The target, a bacterial RiboL-PSP-HEPN domain-containing protein, had this sequence: MEQFDFFGQQLFEEAKYYLENAKLESENAAKAEAFMHASLLLGMSALEAYVNSISEELCKSFNLSIYERSLLSEKQIKINNGSLDLSSSLKMIRLIDRIEFIYCKYSHKAITNEDEWDRSIKQTIDLRNNLVHPKTKIQISYTQVETALNSILNTVNKLFNAVYKQNVPIFNYGLQSIYLE

The starting binder was a nanobody, numbered here sequentially along its chain: QVQLVESGGGSVQAGGSLRLSCAASGYTSSIKIMGWFRQAPGKEREGVAALIPKYRSTYYADSVKGRFTVSLDNAKNTVYLQMNSLKPEDTALYYCAAAKRLPLRAFDLEQYDYWGQGTQVTVSA

This is the structural model for those sequences.
């Protein structure tokens, strides 16, 4: 059973820790910026780890079609002795598409313009993409990273409620890291 | 660094209850997770329950879920394992453990830094 897999939580705690260090760094702007970049990238890695862990668990469900399993596992469909099966070949699926699929299928709700969490996570993904894109100088504020980490936490919690009918265990602790004493 | 001392082990008949204690001392603010592990004769050490002190979040092995409860007394720096509805297969040496970093999985015993001596629990039919 994978419910005690701390990988996503470990990465998110690290993201929170680096944001705390960015806030505490008052004298070296380059160092504070390095902390903020690390925080955002680790936060996004945590989101992906949570989505992967949830997807892996859902793929064990016999209520999923082969197409849904292909989307969740990011694997292509093949024919094996007349039966449909998953190949080892990868099928690149956007993170947002996997998130929205899981939410809609397991919450039984459509996403609308009133779903601020969905809009917010799209903005967070865009922020990460702009950071790693080489075309322009990007300056990212503490507030932008704080908003991004909150968006990630809220999104993971939306998925936990949709799939497990409970909050993600860390939800009520916000952005205070396990390392802050 | 950190020292862990278990107590509360003993013999009990099936269906009975025991409460194990793990008193932590030293640099206890460094502890990010505490766990209970057990080892039956001839078997590998296995995870039983874990607690993250800062969040008070708890995690249980399937074999004990609903019967065992882990809790924390901050004032005493003590973690408890309340064991109810005990079965003969719960017979084992029970260890308290602690880690300075959150492990990859709650029961990855190799990622726990500090270990107690163990306390024996024997459940007779």
């Amino acid at each position: 059973m994978e419910q005690f897999d701390f990988f996503g939580q470990q990465l998110f705690e690290e993201a929170k820790y680096y944001l705390e260090n960015a806030k505490l760094e008052s004298e070296n702007a380059a160092k504070a910026e390095a902390f903020m970049h690390a925080s955002l990238l680790l936060g996004m890695s945590a989101l992906e780890a949570y989505v992967n862990s949830i997807s892996e668990e859902l793929c064990k469900s016999f209520n999923l079609s082969i197409y849904e399993r292909s989307l969740l596992s990011e694997k292509q469909i093949k024919i094996n002795n007349g039966s449909l099966d998953l190949s080892s070949s990868l099928k690149m699926i956007r993170l947002i598409d996997r998130i929205e699929f899981i939410y809609c299928k397991y919450s039984h709700k459509a996403i609308t313009n009133e779903d601020e969490w969905d809009r917010s996570i799209k903005q967070t993904i865009d922020l990460r993409n702009n950071l790693v894109h080489p075309k322009t100088k990007i300056q990212i504020s503490y507030t932008q990273v704080e908003t991004a980490l909150n968006s990630i936490l809220n999104t993971v919690n939306k998925l936990f409620n949709a799939v497990y009918k409970q909050n993600v265990p860390i939800f009520n602790y916000g952005l205070q890291s396990i390392y802050l004493e | 660094q950190v020292q862990l001392v278990e107590s509360g082990g003993g013999s009990v008949q099936a269906g009975g209850s025991l409460r194990l204690s793990c008193a932590a001392s030293g640099y206890t603010s460094s502890i990010k997770i505490m766990g209970w592990f057990r080892q039956a004769p001839g078997k590998e050490r296995e995870g039983v329950a874990a607690l993250i002190p800062k969040y008070r979040s708890t995690y249980y092995a399937d074999s004990v879920k609903g019967r065992f409860t882990v809790s924390l007394d901050n004032a005493k720096n003590t973690v408890y394992l309340q064991m109810n509805s005990l079965k003969p297969e719960d017979t084992a040496l029970y260890y308290c453990a602690a880690a300075k970093r959150l492990p990859l999985r709650a029961f990855d015993l190799e990622q726990y830094d500090y270990w107690g001596q163990g306390t024996q629990v024997t459940v007779s039919a």

The site combined the target's N-terminal stretch and adjoining helix, from E2 to K16, with its C-terminal region, from P169 to E181. The nanobody's CDR3 ran along the N-terminal stretch, making backbone hydrogen bonds, while residues from all three CDRs gathered around the target's F6. Binder K32, K54, Y55 and L102 met the target's I178. All structures and binding effects were computed with a model, and none was measured. Each trial was compared with the template, meaning the best design up to that point.

The first trial paired Y27->F in CDR1 with L102->F in CDR3, and predicted binding was far weaker. Y27 had only grazed the target's E181, whereas L102 had lain against Q9 and I178 and hydrogen-bonded to Q10 through its backbone. The variant had no reliable pose. A rigid ring may have fitted poorly in the leucine's place, but the two mutations were not separated.

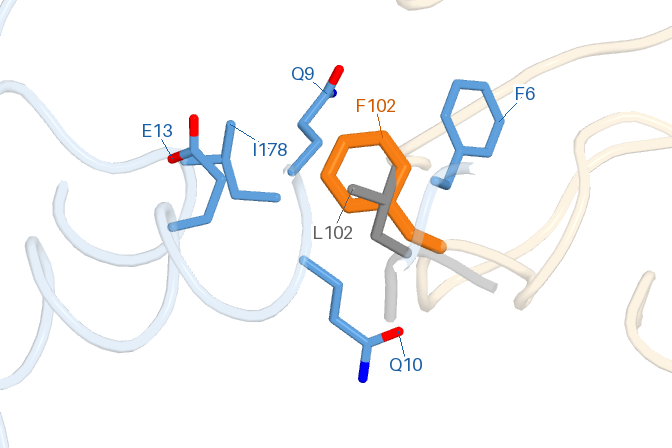
L102->F near target F6, Q9, Q10 and I178, with the old side chain gray, the new one orange and target residues blue. Throughout, dashed lines are the polar contacts of just the one model drawn; the text follows the consensus of the predictions, so the two can differ.

Y55->K in CDR2 was predicted to be strongly deleterious. The tyrosine had hydrogen-bonded to the target's E13 and K16 and rested against I170, Y173 and I178. With lysine, the complex could not be modelled with confidence. Although lysine might pair with E13, it would bring a like charge near K16 and lack the ring's broad nonpolar face.

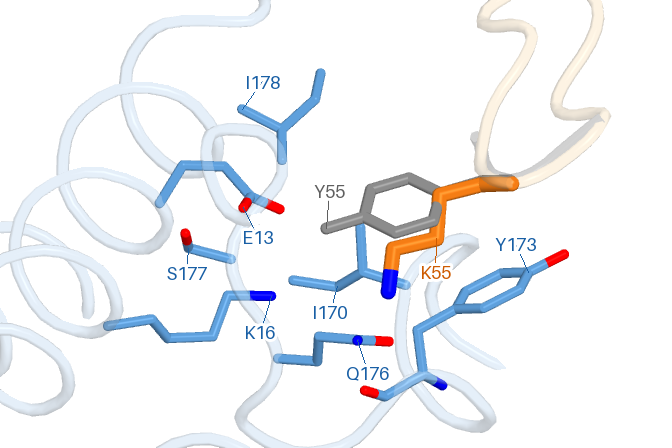
Y55->K laid onto the template's pose, among target E13, K16, I170, Y173 and I178.

S29->R in CDR1 with A50->F in CDR2 was predicted to be neutral. Arginine, like serine, merely brushed the target's E181, and neither residue at position 50 made a lasting contact. Binder F107 gained a contact with target Q3, but the template was retained.

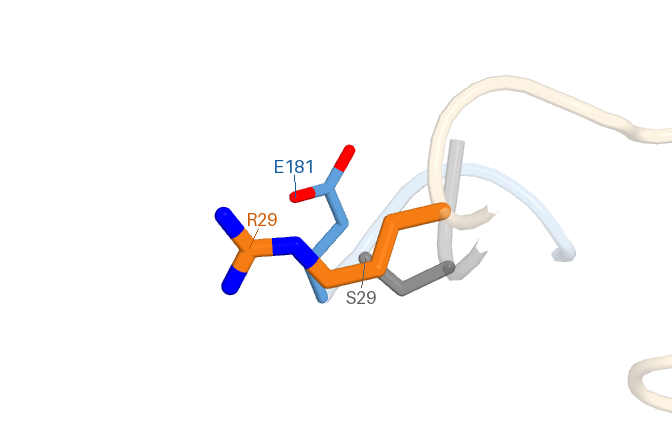
S29->R beside target E181.

Combining Y59->R in CDR2 with F107->Y in CDR3 made predicted binding much weaker. Both original rings had touched the target's F4, and Y59 had also reached F6. No dependable pose emerged. Adding a charge and a hydroxyl around these phenylalanines may have disturbed a nonpolar cluster.

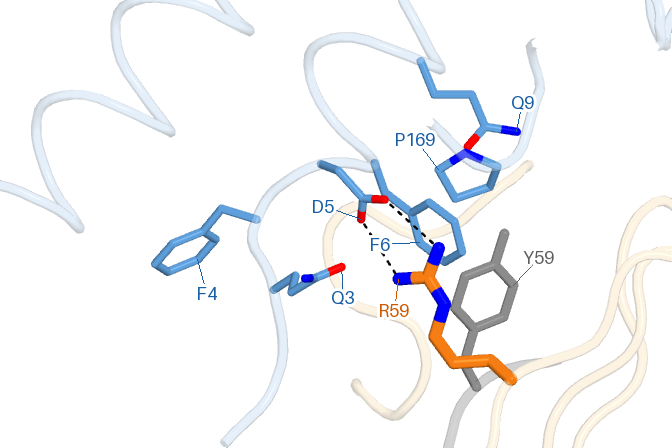
Y59->R near target Q3, F4, F6 and P169.

The CDR2 pair I52->L and K54->S was predicted to be highly deleterious. I52 had contacted the target's F6, while K54 had lain along Q176 and I178 and hydrogen-bonded to the backbone of S177 and L180. The variant's placement was uncertain. Serine was probably too short to replace those bonds, though the altered branching at position 52 could also have mattered.

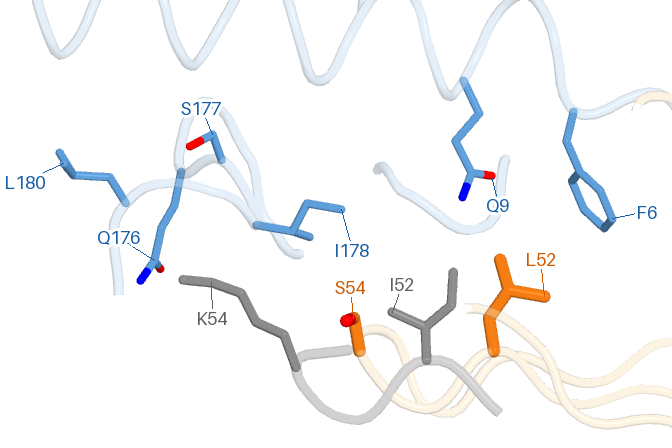
K54->S and I52->L with target F6, Q176, S177, I178 and L180.

When S29->R was combined with L104->K in CDR3, predicted binding was stronger. R29 again scarcely reached the target's E181. K104 kept the leucine's contact with target F7 and its backbone bond to F6, and added a backbone bond to F7, while binder Y55 lost contact with I170. The closer backbone pairing suggested position 104 as the source of the gain, although it was not tested alone. Both mutations entered the template.

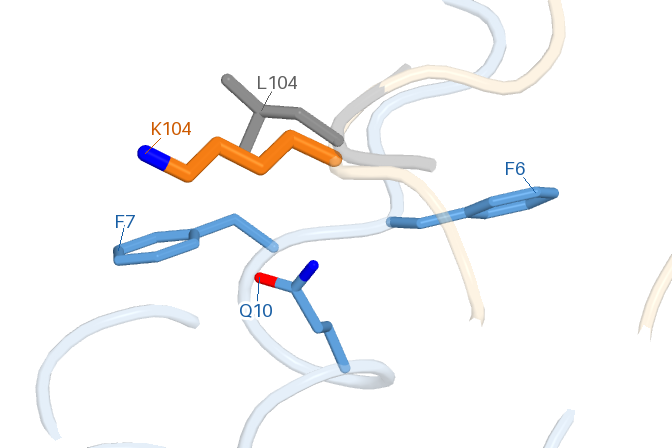
L104->K beside target F6, F7 and Q10.

P53->V in CDR2 and L109->P in CDR3 were together predicted to be beneficial. Neither position had steady contact with the target before or after. Elsewhere, binder R101 gained a salt bridge to target E14, while Y27 lost a hydrogen bond to E181 and I33 lost contact with F6. Exchanging prolines changes the conformations open to a loop, so the effect was plausibly indirect. Both mutations were carried forward.

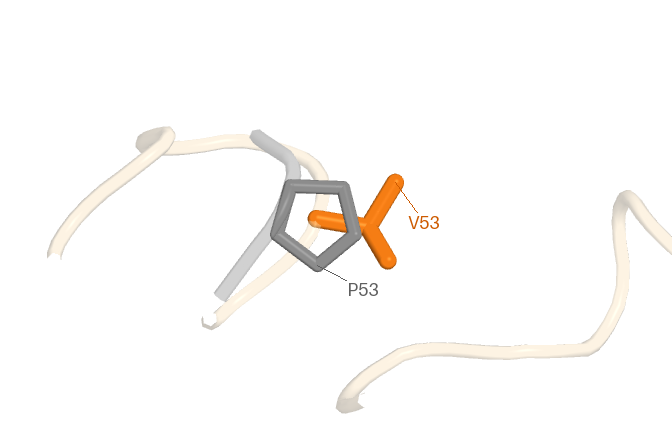
P53->V, with no target residue close enough to be drawn.

With L102->E alone, predicted binding was far weaker. In this template the leucine had nestled among the target's F6, Q9, Q10 and I178, with its backbone bonded to Q10 and Y179. The glutamate variant yielded no trustworthy pose, probably because a carboxylate was costly to bury between the two parts of the site.

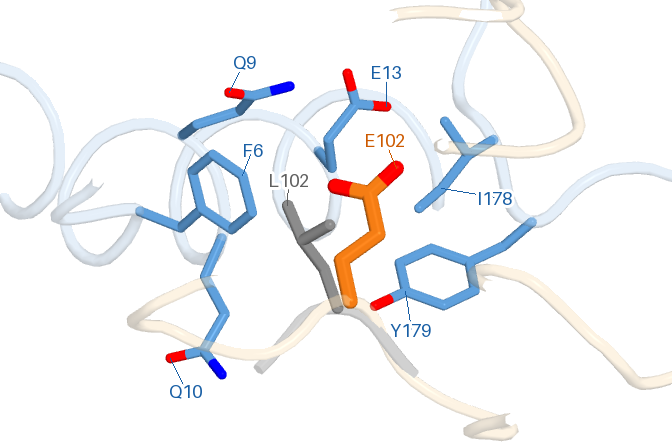
L102->E laid onto the template's pose, among target F6, Q9, Q10, I178 and Y179.

F107->N, also tested alone, strengthened predicted binding. Asparagine still touched the target's F4, binder A61 now joined it there, and I33 and I52 gained contacts with F6. Binder R101 lost its contact with Y179. The smaller side chain may have let the target's phenylalanines settle closer to the nanobody. N107 became part of the template.

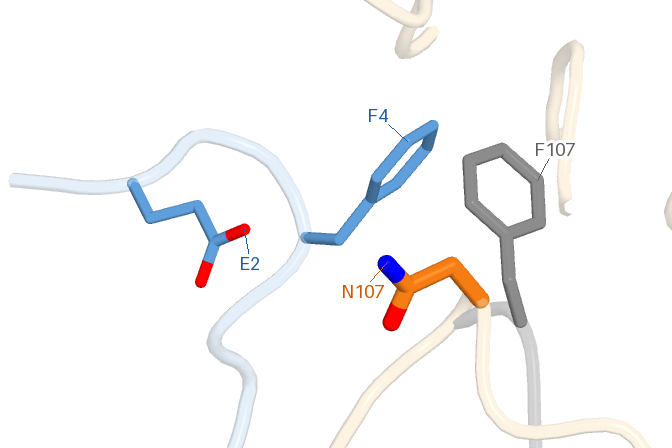
F107->N near target E2 and F4.

The CDR3 mutations P103->L and N107->L were predicted to be strongly deleterious. Position 103 shifted from the target's F6 to Q10, and position 107 from F4 to Q3. Binder R105 and Q111 found new contacts, but Y59 and A61 left F4, and K32 lost a salt bridge to E181. The loop appeared to have slipped along the target, possibly for want of the proline's rigidity.

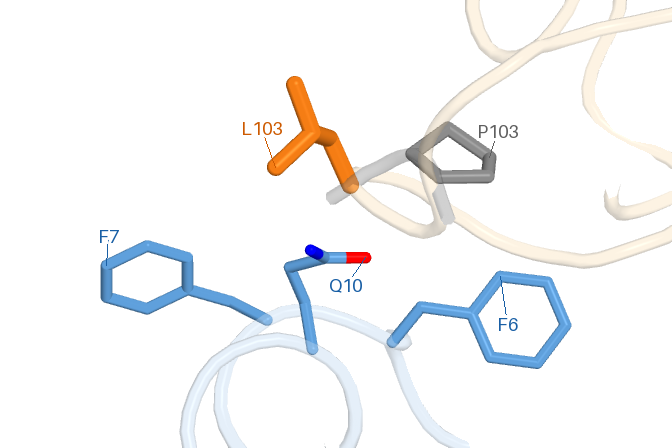
P103->L beside target F6, F7 and Q10.

K104->L and P109->L restored two starting residues, and predicted binding was weaker. L104 touched the target's F7 and Q10 but lacked the lysine's hydrogen bond to Q10 and its backbone bond to F7. Position 109 remained out of contact. New interactions of binder Y27 with E181 and R101 with Y179 apparently did not compensate.

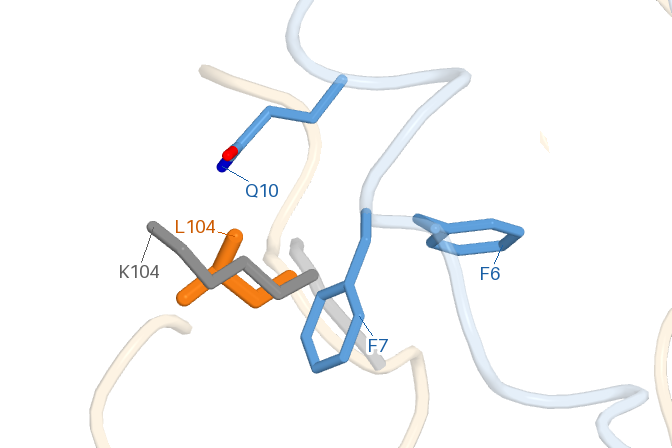
K104->L beside target F6, F7 and Q10.

Predicted binding became much weaker with A50->L and L102->Q. L50 reached the target's F6, whereas alanine had only skimmed F4. Q102 kept the backbone bonds and added a hydrogen bond to Q9, but gave up the leucine's contacts with F6 and I178. Binder K32 also left I178. As with glutamate, a polar group seemed a poor replacement at 102, although L50 may have contributed.

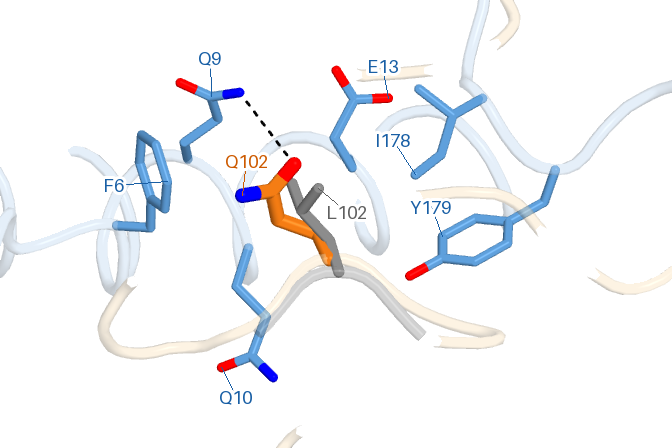
L102->Q among target F6, Q9, Q10, I178 and Y179.

The conservative pair I52->L and Y59->F was predicted to be deleterious. Position 52 still met the target's F6, and position 59 still met Q3, F4 and F6. Only the contact between binder L102 and target I178 disappeared, so the contacts at the mutated positions did not explain the result.

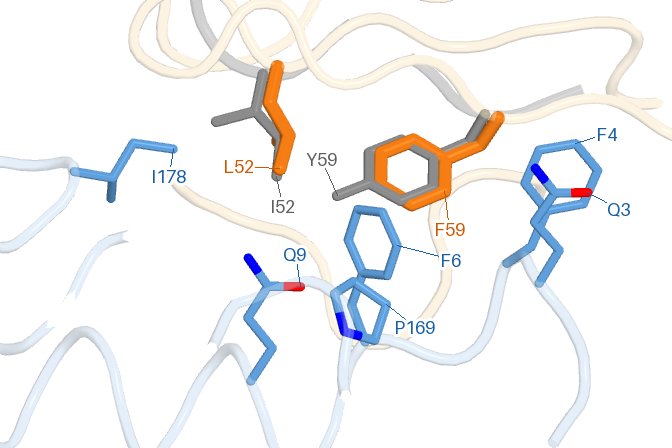
Y59->F and I52->L near target Q3, F4, F6 and I178.

I52->F with K54->R left predicted binding far weaker. The isoleucine had adjoined the target's F6, and the lysine had touched I178 and bonded to the backbone of S177 and L180. No convincing pose was found. Arginine preserved the charge, but either its broad guanidinium group or the new ring may have been too bulky.

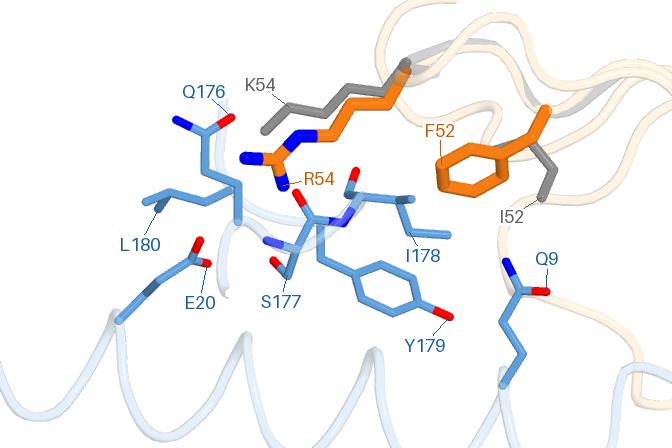
K54->R and I52->F laid onto the template's pose, near target Q9, S177, I178 and L180.

A50->F together with K104->S was predicted to be beneficial. F50 rested against the target's F4, which alanine had hardly reached. S104 lost the hydrogen bond to Q10 but kept the backbone bonds to F6 and F7, suggesting that lysine's charge was dispensable. Binder K32 lost its salt bridge to E181. F50 had made no steady contact in the third trial, so the intervening mutations, perhaps F107->N, may have made room for it beside F4. Both mutations joined the template.

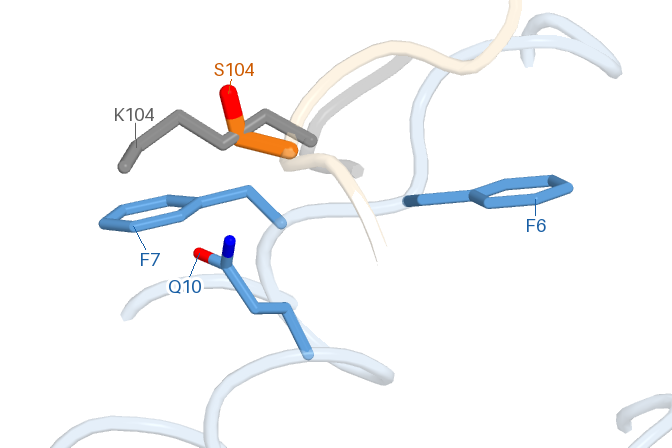
K104->S beside target F6, F7 and Q10.

Introducing R101->W and R105->W into CDR3 weakened predicted binding. The arginines had formed salt bridges with the target's E14 and E2, respectively. W101 hydrogen-bonded to E14 and Y179 and touched Y17, while W105 spread over E2, F4 and D5. Binder K32 regained its salt bridge to E181. Even so, broader contact seemed not to replace charge pairing at these acidic residues.

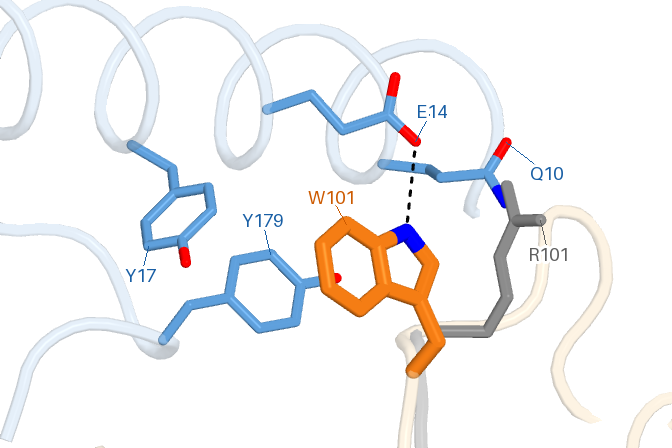
R101->W among target Q10, E14, Y17 and Y179.

L102->R was predicted to be highly deleterious. It removed the leucine that had bridged the target's F6 and I178, and the variant could not be placed reliably. Since both charges had now fared poorly here, as had the variants carrying glutamine or phenylalanine, the position appeared to require a nonpolar side chain of moderate size.

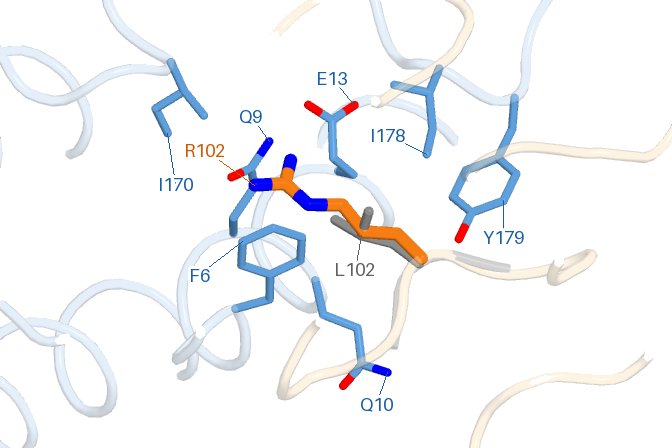
L102->R laid onto the template's pose, among target F6, Q9, Q10, E13 and I178.

With S104->F and N107->F, predicted binding was much weaker. F104 touched the target's F7 but, like leucine, lacked the backbone bond to it. F107 still met F4, and binder F50 gained contact with F6. However, I33 and I52 lost F6 and A61 lost F4, the very contacts that had appeared with F107->N. The added rings probably crowded this part of the interface.

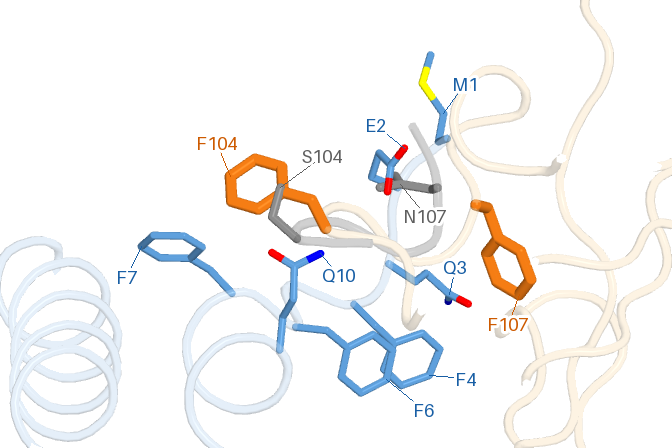
S104->F and N107->F near target E2, F4, F6, F7 and Q10.

The best design was the one from the fifteenth trial. It carried S29->R, A50->F, P53->V, L104->S, F107->N and L109->P, and its predicted binding was far stronger than that of the starting nanobody, with a confidently modelled interface.

Its sequence was: QVQLVESGGGSVQAGGSLRLSCAASGYTRSIKIMGWFRQAPGKEREGVAFLIVKYRSTYYADSVKGRFTVSLDNAKNTVYLQMNSLKPEDTALYYCAAAKRLPSRANDPEQYDYWGQGTQVTVSA

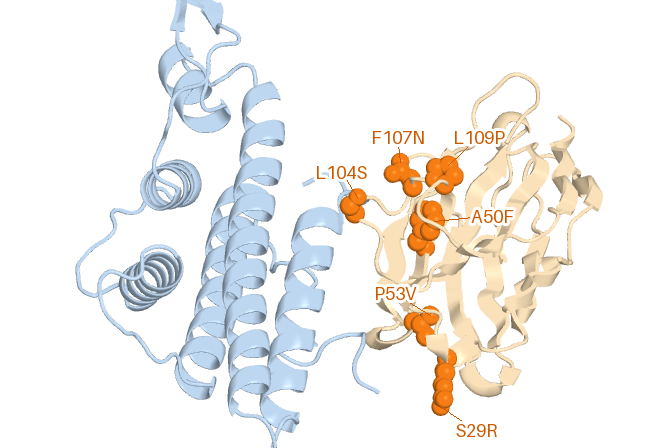
The final complex, with the target pale blue, the binder pale orange and side chains that differ from the start as orange spheres.

Overall, the predictions favored a binder that enclosed the target's F4 and F6 with I33, F50, I52, Y59 and P103, while the backbone of binder residues 104 and 106 paired with the target's N-terminal stretch. Leucine at 102 joined F6 to I178, tyrosine at 55 combined hydrogen bonds to E13 and K16 with nonpolar contact, and lysine at 54 reached the C-terminal backbone. Arginines at 101 and 105 complemented the target's E14 and E2. The favored designs had serine or lysine at 104 and a small polar asparagine at 107, with V53 and P109 outside the contact surface.

The clearest changes to avoid were a charge at 102 and lysine in place of Y55. Evidence from paired mutations also argued against bulky hydrophobic residues at 104 and 107, tryptophans in place of the arginines, and substitutions at I52, K54, Y59 or P103.